# Fitting an antibody to an acidic face of a sulfur carrier protein

How can a protein grip a surface where carboxylates, which are costly to pull out of water, surround a small nonpolar patch? That was the problem for an antibody Fv directed at the molybdopterin synthase sulfur carrier subunit from Actinomycetota. Every structure and outcome here was predicted by computation, and none was measured.

The target sequence: MAQVHFSAGLRELTEGLAQVEVDASTVRGLITALDEMFPGVGDRLSEASSVAIDGEIFTDAEYEPVSENSEVHFLDIFQGG

The starting antibody: VH: QVQLTESGPGLVAPSQSLSITCTVSGFSLTSYLVHWVRQPPGKGLEWLVVIRLVGITYYNSALKSRLSISKDNSKSQVFLKMNSLQTDDTAMYYCARGSSMAYWGQGTTLTVSS VL: DIELTQSPATLSVTPGDSVSLSCRASQSVRRRLHWYQQKSHESPRLLIKYASTLESGIPSRFSGSGSGTDFTLSINSVETEDFGMYFCQQGRSNPYTFGGGTKLEIK

Structure prediction before any mutation:
């Protein structure tokens, strides 16, 4: 299972949880699985967050593989305002 | 291996209260949310309530004053209570897992009749 | 509450026909629209999630499209096992709501 970590700004969407374990093989599958746990989080993760997989940041990560022991971090995109 | 199973009283008199249980296996209630949905005979589906991972709940607004939901994570059970039953509460009651409701129980029938 | 309107209410077809079922939302649900099949005396079965994602184990003749307020479930070359009720459901806004259903029946 991948270890998924949420920045402080995302935790209002994850019931206050800072991390969860999720079974998925791609970032797209991971986001879908996370939305099944936390309705609505998938929109933020798809549109307004960046993702780091095992310390590497991806700009177009939808099909990037996620391994069984991956550390995945979703970070809010900074917005002006 | 994911299973949800509803159980309830079957027949209840008007004005009484309903208590039905969804027993789950193959997953943890700390990792997945559960909905209750009902279907009157020959009619469509009506969403009732959801309980989320840490216990946050949302209710059907038309029924909110009569519904409550709770769960016991260690027993893998979700509980639905409905007060002041009327004959039009007669329906099949289902529990379902996940935002997209990919897994459903077989349902339990409630008949509200004198 | 977001109302989902399904049309047509009944669709009579011959096996082998290709069909489209419509679901219209009273306000935007983005892509948080799901499609279910229900046969007599059975629980609903998820077909399409998040407007267009095919659920694991569902035949590829099923597909979904749309976003916002207008959504379509398509069945390419209907098979005899496809006859039954089809419901859409929105998961964008509480309370969640279902459409009234489309009955797919043999002509």
């Amino acid at each position: 299972m991948a270890q998924v970590h949420f920045s402080a700004g995302l935790r209002e969407l994850t019931e206050g949880l800072a991390q969860v374990e999720v079974d998925a093989s791609t970032v797209r599958g991971l986001i879908t699985a996370l939305d099944e746990m936390f309705p609505g989080v998938g929109d933020r993760l798809s549109e307004a967050s960046s993702v780091a997989i095992d310390g590497e940041i991806f700009t177009d990560a939808e099909y990037e593989p996620v391994s069984e022991n991956s550390e995945v971090h979703f970070l809010d995109i900074f917005q002006g305002g | 291996q994911v299973q949800l199973t509803e159980s309830g009283p079957g027949l209840v008199a008007p004005s009484q209260s309903l208590s039905i249980t969804c027993t789950v296996s193959g997953f943890s209630l700390t990792s997945y949310l559960v909905h209750w949905v009902r279907q009157p005979p020959g009619k469509g589906l009506e969403w009732l309530v959801v309980i989320r991972l840490v216990g946050i709940t949302y209710y059907n607004s038309a029924l909110k004053s009569r519904l409550s939901i709770s769960k016991d994570n260690s027993k893998s059970q979700v509980f639905l209570k409905m007060n002041s039953l009327q004959t039009d509460d007669t329906a099949m009651y289902y529990c379902a897992r996940g935002s997209s409701m990919a897994y459903w129980g077989q349902g339990t029938t409630l008949t509200v009749s004198s | 509450d977001i109302e989902l309107t399904q049309s047509p209410a009944t669709l009579s077809v011959t096996p082998g026909d290709s069909v489209s079922l419509s679901c219209r939302a009273s306000q935007s649900v983005r892509r948080r629209l799901h499609w279910y099949q229900q046969k007599s005396h059975e629980s609903p079965r998820l077909l399409i999630k998040y407007a267009s994602t095919l659920e694991s184990g569902i035949p590829s003749r099923f597909s979904g499209s749309g976003s916002g307020t207008d959504f379509t479930l398509s069945i390419n070359s209907v098979e005899t096992e496809d006859f039954g009720m089809y419901f859409c459901q929105q998961g964008r806004s509480n309370p969640y709501t279902f459409g009234g259903g489309t009955k797919l029946e043999i002509k």

Numbering is sequential along each chain. Antibody residues carry the label VH or VL, and unlabelled residues belong to the target.

At the outset, CDR-H2 lay against Glu15, Leu17 and the nonpolar run of Met37, Phe38 and Pro39. CDR-H3 met the helix bearing Asp35 and Glu36, while CDR-L1 reached Asp35 and Asp43. Each trial made one mutation in the best design so far, the incumbent.

## 1. VH p.Leu33Pro

We begin in CDR-H1, where VH Leu33 rested on Pro39. Predicted binding after p.Leu33Pro was far better than that of the starting design, and the variant became the incumbent. Proline touched both Met37 and Pro39, and neighbouring VH Tyr32 settled against Glu36. The compact ring probably let the loop sit closer.

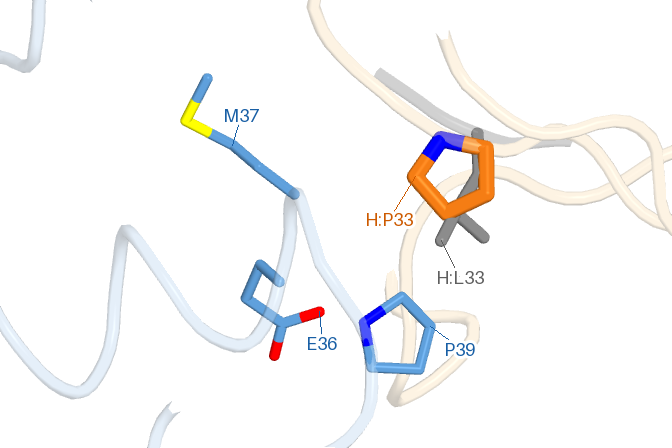
VH p.Leu33Pro near Glu36, Met37 and Pro39, with the old side chain gray, the new one orange and target residues blue. Throughout, dashed lines are the polar contacts of just the one model drawn; the text counts only contacts that most of the models share.

## 2. VL p.Thr53Asp

Over in CDR-L2, VL Thr53 had no lasting contact with the target. The p.Thr53Asp mutation enhanced predicted affinity and was carried forward. Aspartate formed a salt bridge with Arg28, and VL Tyr50 gained packing against Thr32. A basic residue on this mostly acidic surface had apparently been an unused partner.

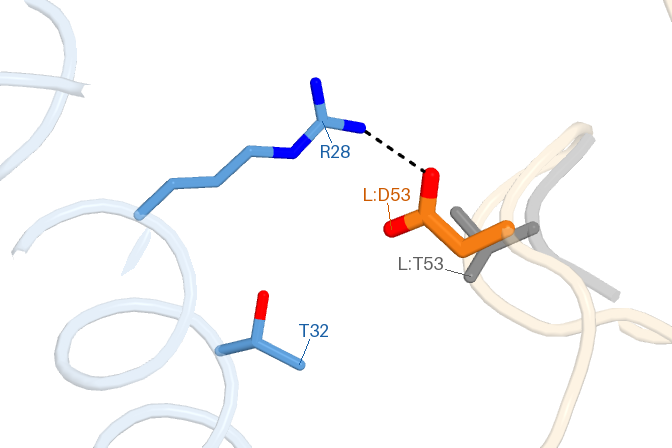
VL p.Thr53Asp with Arg28 and Thr32.

## 3. VH p.Pro33Asn

Asparagine next replaced VH Pro33, which lay against Met37 and Pro39. In predicted binding, the variant was severely impaired. No reliable pose emerged, but a polar amide plausibly offered neither the ring's rigidity nor its nonpolar surface.

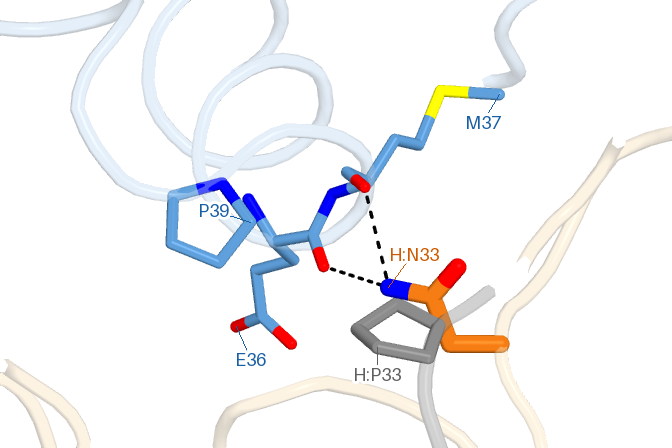
VH p.Pro33Asn with Glu36, Met37 and Pro39.

## 4. VL p.Lys49Gln

The framework residue VL Lys49 formed a salt bridge with Glu36. Modelled binding after p.Lys49Gln was worse than the incumbent's. Glutamine only grazed Thr32 and Glu36, and VL Tyr50 lost its contact with Thr32. A neutral amide seemed a poor substitute for the positive charge.

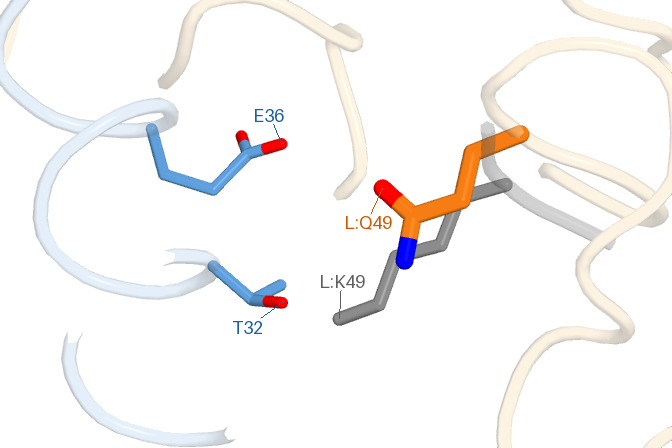
VL p.Lys49Gln beside Thr32 and Glu36.

## 5. VH p.Arg52Trp

In the incumbent's CDR-H2, VH Arg52 lay along Glu15 and paired with its charge. The p.Arg52Trp mutation enhanced computed affinity, giving a new incumbent. Tryptophan packed against Glu15, Phe38 and Pro39, while the backbones of VH Gly55 and VH Ile56 gained hydrogen bonds to Glu15. Broader packing and new partners for the carboxylate probably outweighed the lost salt bridge.

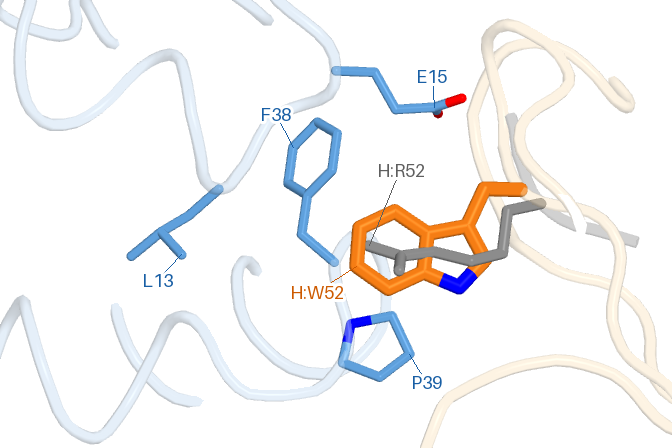
VH p.Arg52Trp among Leu13, Glu15, Phe38 and Pro39.

## 6. VH p.Ser99Asp

Now to CDR-H3, where VH Ser99 hydrogen-bonded to the Asp35 backbone, bonded to Glu36 through its own backbone, and touched Glu36 and Pro39. In modelled binding, the aspartate variant was greatly impaired. It could not be placed with confidence, though a carboxylate would likely be unwelcome beside two acids and backbone carbonyls.

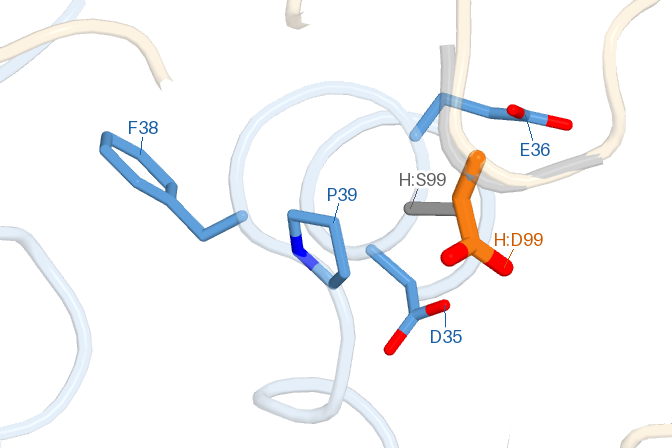
VH p.Ser99Asp laid onto the incumbent's pose, near Asp35, Glu36 and Pro39.

## 7. VL p.Arg32Asn

In CDR-L1, VL Arg32 made salt bridges to Asp35 and Asp43, rested on Gly40 and hydrogen-bonded to that glycine's backbone. Predicted binding after p.Arg32Asn was worse than the incumbent's. Asparagine managed only a hydrogen bond to Asp43. VL Arg92 gained a salt bridge to Asp43, and VH Ser99 a hydrogen bond to the Glu36 backbone, which may have cushioned the loss.

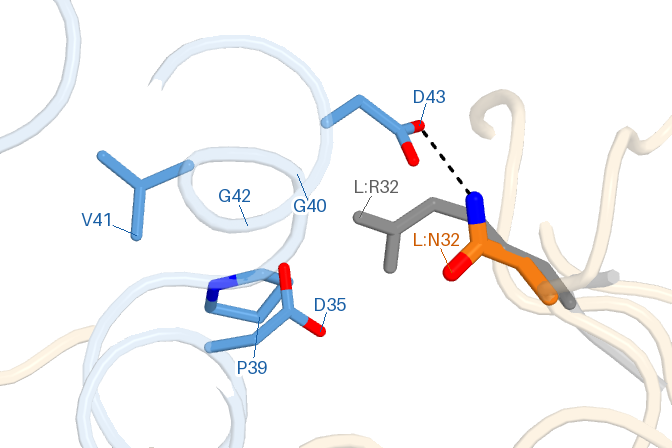
VL p.Arg32Asn with Asp35, Gly40 and Asp43.

## 8. VL p.Asp53Ala

VL Asp53 was paired with Arg28. The p.Asp53Ala mutation sharply reduced predicted affinity and left no trustworthy pose. Losing the salt bridge probably contributed, although the earlier threonine had done without it, so that alone hardly explained so large a fall.

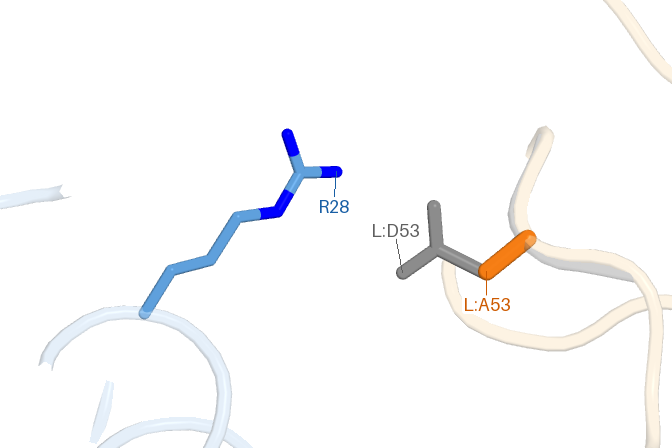
VL p.Asp53Ala superimposed on the incumbent's pose, beside Arg28.

## 9. VH p.Ser100Arg

VH Ser100 held Glu36 through both its backbone and its hydroxyl. In computed binding, the arginine variant was severely impaired. Its placement was uncertain, but the long side chain probably lacked room against the helix, however suitable its charge.

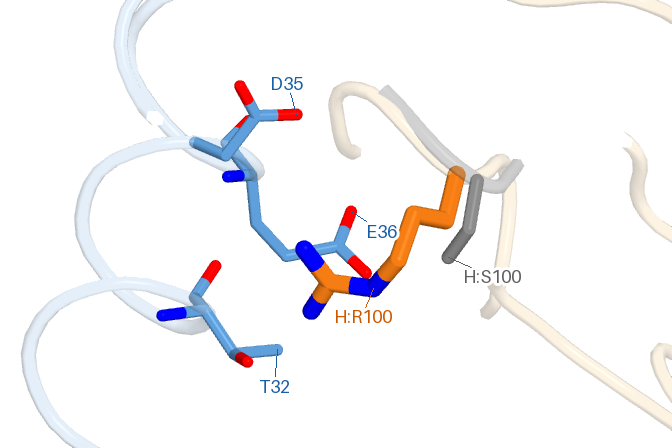
VH p.Ser100Arg laid onto the incumbent's pose, near Thr32, Asp35 and Glu36.

## 10. VL p.Arg30Asp

Back in CDR-L1, VL Arg30 formed a salt bridge with Asp43. Predicted binding after p.Arg30Asp was far worse than the incumbent's. Two negative charges now sat close together, and their repulsion seemed to unsettle the wider interface. VL Arg32 lost its hydrogen bond to Gly40, VL Lys49 its bridge to Glu36, and VL Tyr50 its packing against Thr32.

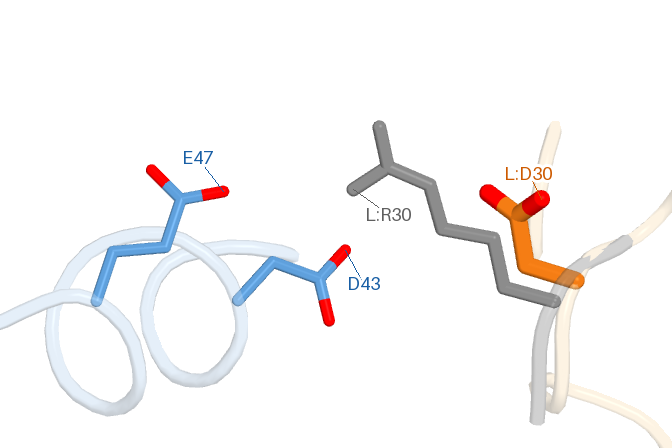
VL p.Arg30Asp with Asp43 and Glu47.

## 11. VL p.Arg30Lys

What about lysine in place of the same arginine, opposite Asp43? The p.Arg30Lys mutation was roughly neutral for predicted affinity, and the incumbent stayed. The salt bridge survived, suggesting that positive charge mattered more here than the group carrying it.

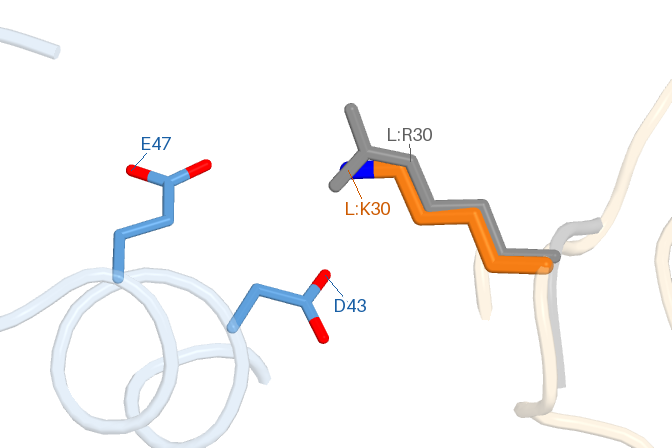
VL p.Arg30Lys with Asp43 and Glu47.

## 12. VH p.Leu53Ile

VH Leu53 nestled against Met37 and Phe38, with its backbone hydrogen-bonded to Glu15. In modelled binding, the isoleucine variant was impaired. The same contacts remained, so they did not explain the result. Branching nearer the backbone may have fitted less comfortably.

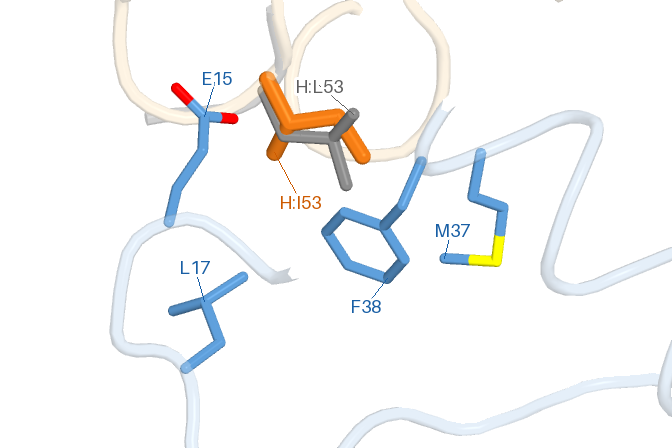
VH p.Leu53Ile among Glu15, Leu17, Met37 and Phe38.

## 13. VH p.Ser99Arg

We return to VH Ser99, tucked against Asp35, Glu36 and Pro39. Computed binding after p.Ser99Arg was far worse than the incumbent's, and no dependable pose was found. Both charges had now fared badly here, which pointed to a need for a small hydrogen-bonding side chain.

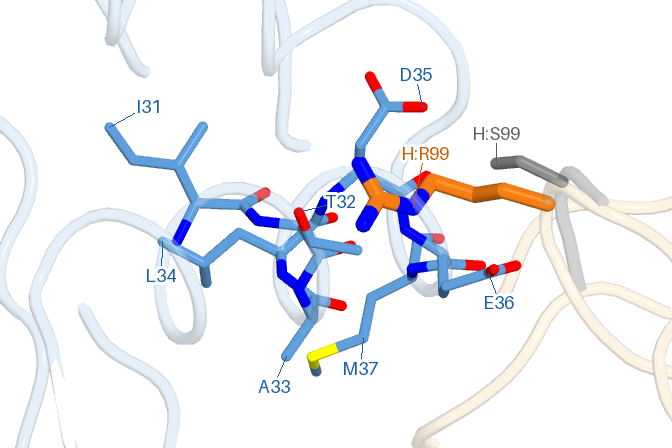
VH p.Ser99Arg overlaid on the incumbent's pose, alongside Ile31 through Met37.

## 14. VH p.Val54Leu

VH Val54 touched Glu15 and Leu17 and offered Glu15 a backbone hydrogen bond. The p.Val54Leu mutation left expected affinity about the same and was not kept. Leucine made the same contacts, so this position apparently had room for an extra carbon but little use for it.

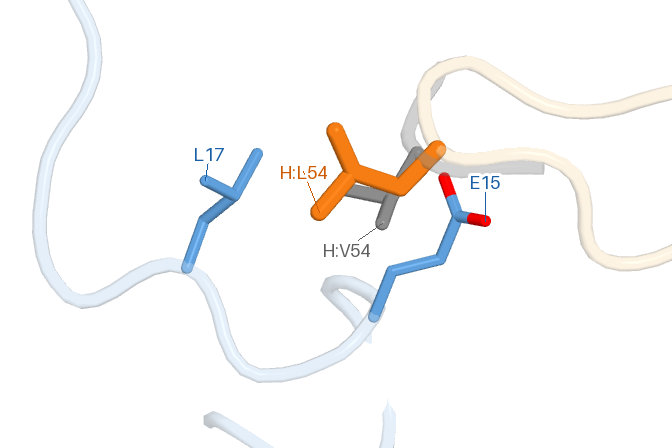
VH p.Val54Leu beside Glu15 and Leu17.

## 15. VL p.Arg32Lys

Lysine then replaced VL Arg32, which spanned Asp35, Gly40 and Asp43. In predicted binding, the variant was greatly impaired, with no convincing pose. Charge alone seemed insufficient, perhaps because a single ammonium group could not reach all the partners of the broad guanidinium.

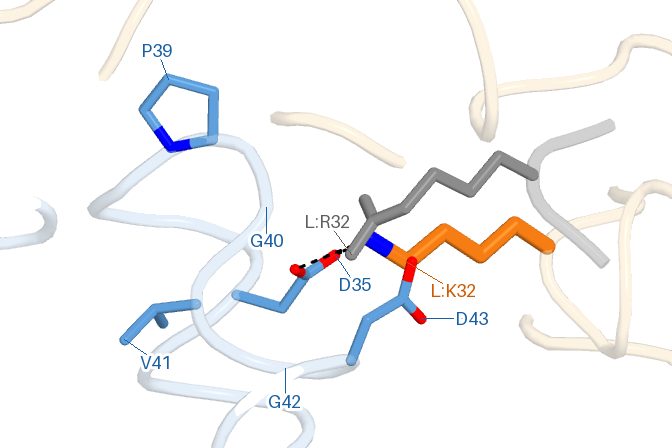
VL p.Arg32Lys with Asp35, Gly40 and Asp43.

## 16. VL p.Asp53Glu

This mutation lengthened VL Asp53, the partner of Arg28, by one methylene. Modelled binding after p.Asp53Glu was far worse than the incumbent's. Glutamate held no stable contact with the target, and VL Tyr50 came away from Thr32. The salt bridge probably depended on exactly where the carboxylate sat.

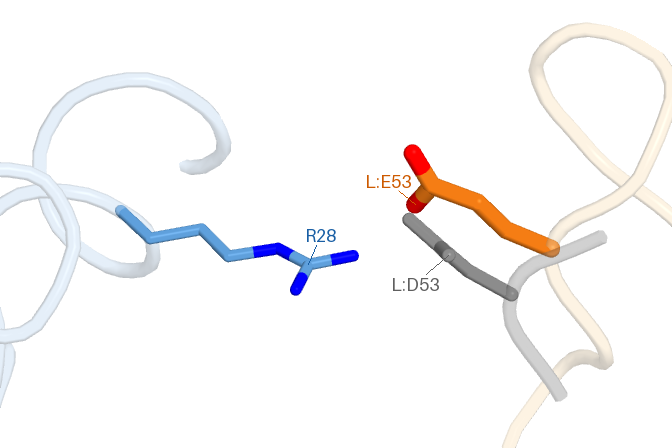
VL p.Asp53Glu with Arg28.

## 17. VH p.Leu53Val

Valine shortened VH Leu53, which covered Met37 and Phe38. The mutation greatly reduced predicted affinity. Valine kept Phe38 and the backbone bond to Glu15 but lost Met37. Also gone were the VL Arg32 hydrogen bond to Gly40, the VL Lys49 bridge to Glu36 and the VL Tyr50 contact with Thr32. Leucine's reach may have helped to seat both chains.

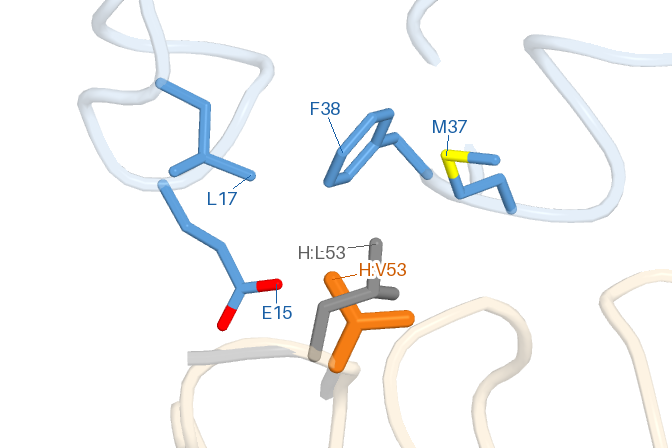
VH p.Leu53Val among Glu15, Leu17, Met37 and Phe38.

## 18. VL p.Arg32Val

Valine also took the place of VL Arg32, opposite Asp35, Gly40 and Asp43. In computed binding, this variant was severely impaired. Its pose remained unresolved, but a short hydrocarbon presumably left both acids without the partner that arginine had provided.

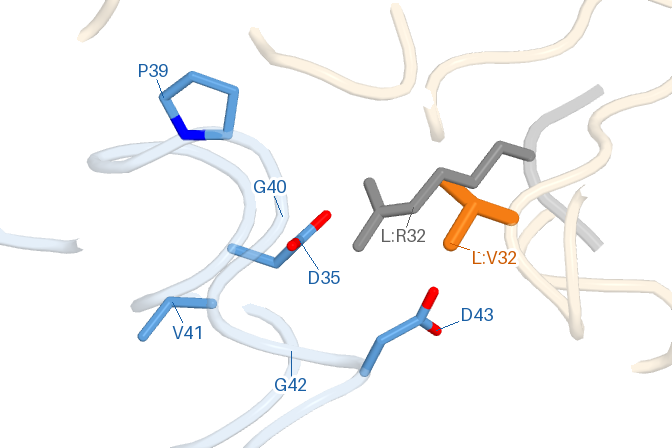
VL p.Arg32Val with Asp35, Gly40 and Asp43.

## What this target asked of a binder

The best design carried VH p.Leu33Pro, VH p.Arg52Trp and VL p.Thr53Asp. It was predicted to bind far better than the starting antibody, with a confidently modelled interface.

Its sequence: VH: QVQLTESGPGLVAPSQSLSITCTVSGFSLTSYPVHWVRQPPGKGLEWLVVIWLVGITYYNSALKSRLSISKDNSKSQVFLKMNSLQTDDTAMYYCARGSSMAYWGQGTTLTVSS VL: DIELTQSPATLSVTPGDSVSLSCRASQSVRRRLHWYQQKSHESPRLLIKYASDLESGIPSRFSGSGSGTDFTLSINSVETEDFGMYFCQQGRSNPYTFGGGTKLEIK

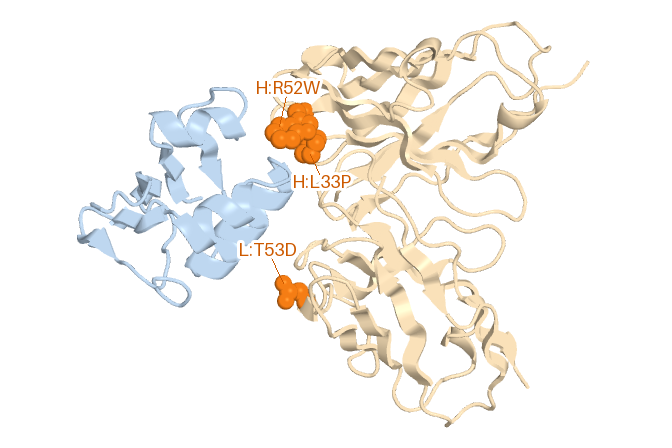
The final complex, with the target pale blue, the antibody pale orange and side chains that differ from the start as orange spheres.

Over Met37, Phe38 and Pro39, the predictions favored closely fitted nonpolar side chains: VH Pro33, VH Trp52 and VH Leu53. The CDR-H2 backbone supplied hydrogen bonds to Glu15, and VH position 54 accepted valine or leucine. Against the helix at Asp35 and Glu36, they favored the small, polar VH Ser99 and VH Ser100, with VH Tyr32 and VL Tyr50 packed nearby.

From the light chain, they favored well-placed charges: arginine or lysine at VL position 30 for Asp43, arginine specifically at VL position 32 for Asp35 and Asp43, VL Lys49 for Glu36, and VL Asp53 for Arg28.

They argued against bulk or charge at the CDR-H3 serines, an acid facing Asp43, asparagine at VH position 33 and beta-branching at VH position 53. Even conservative exchanges, such as aspartate to glutamate, could be costly, so a side chain's length and shape deserved as much attention as its charge.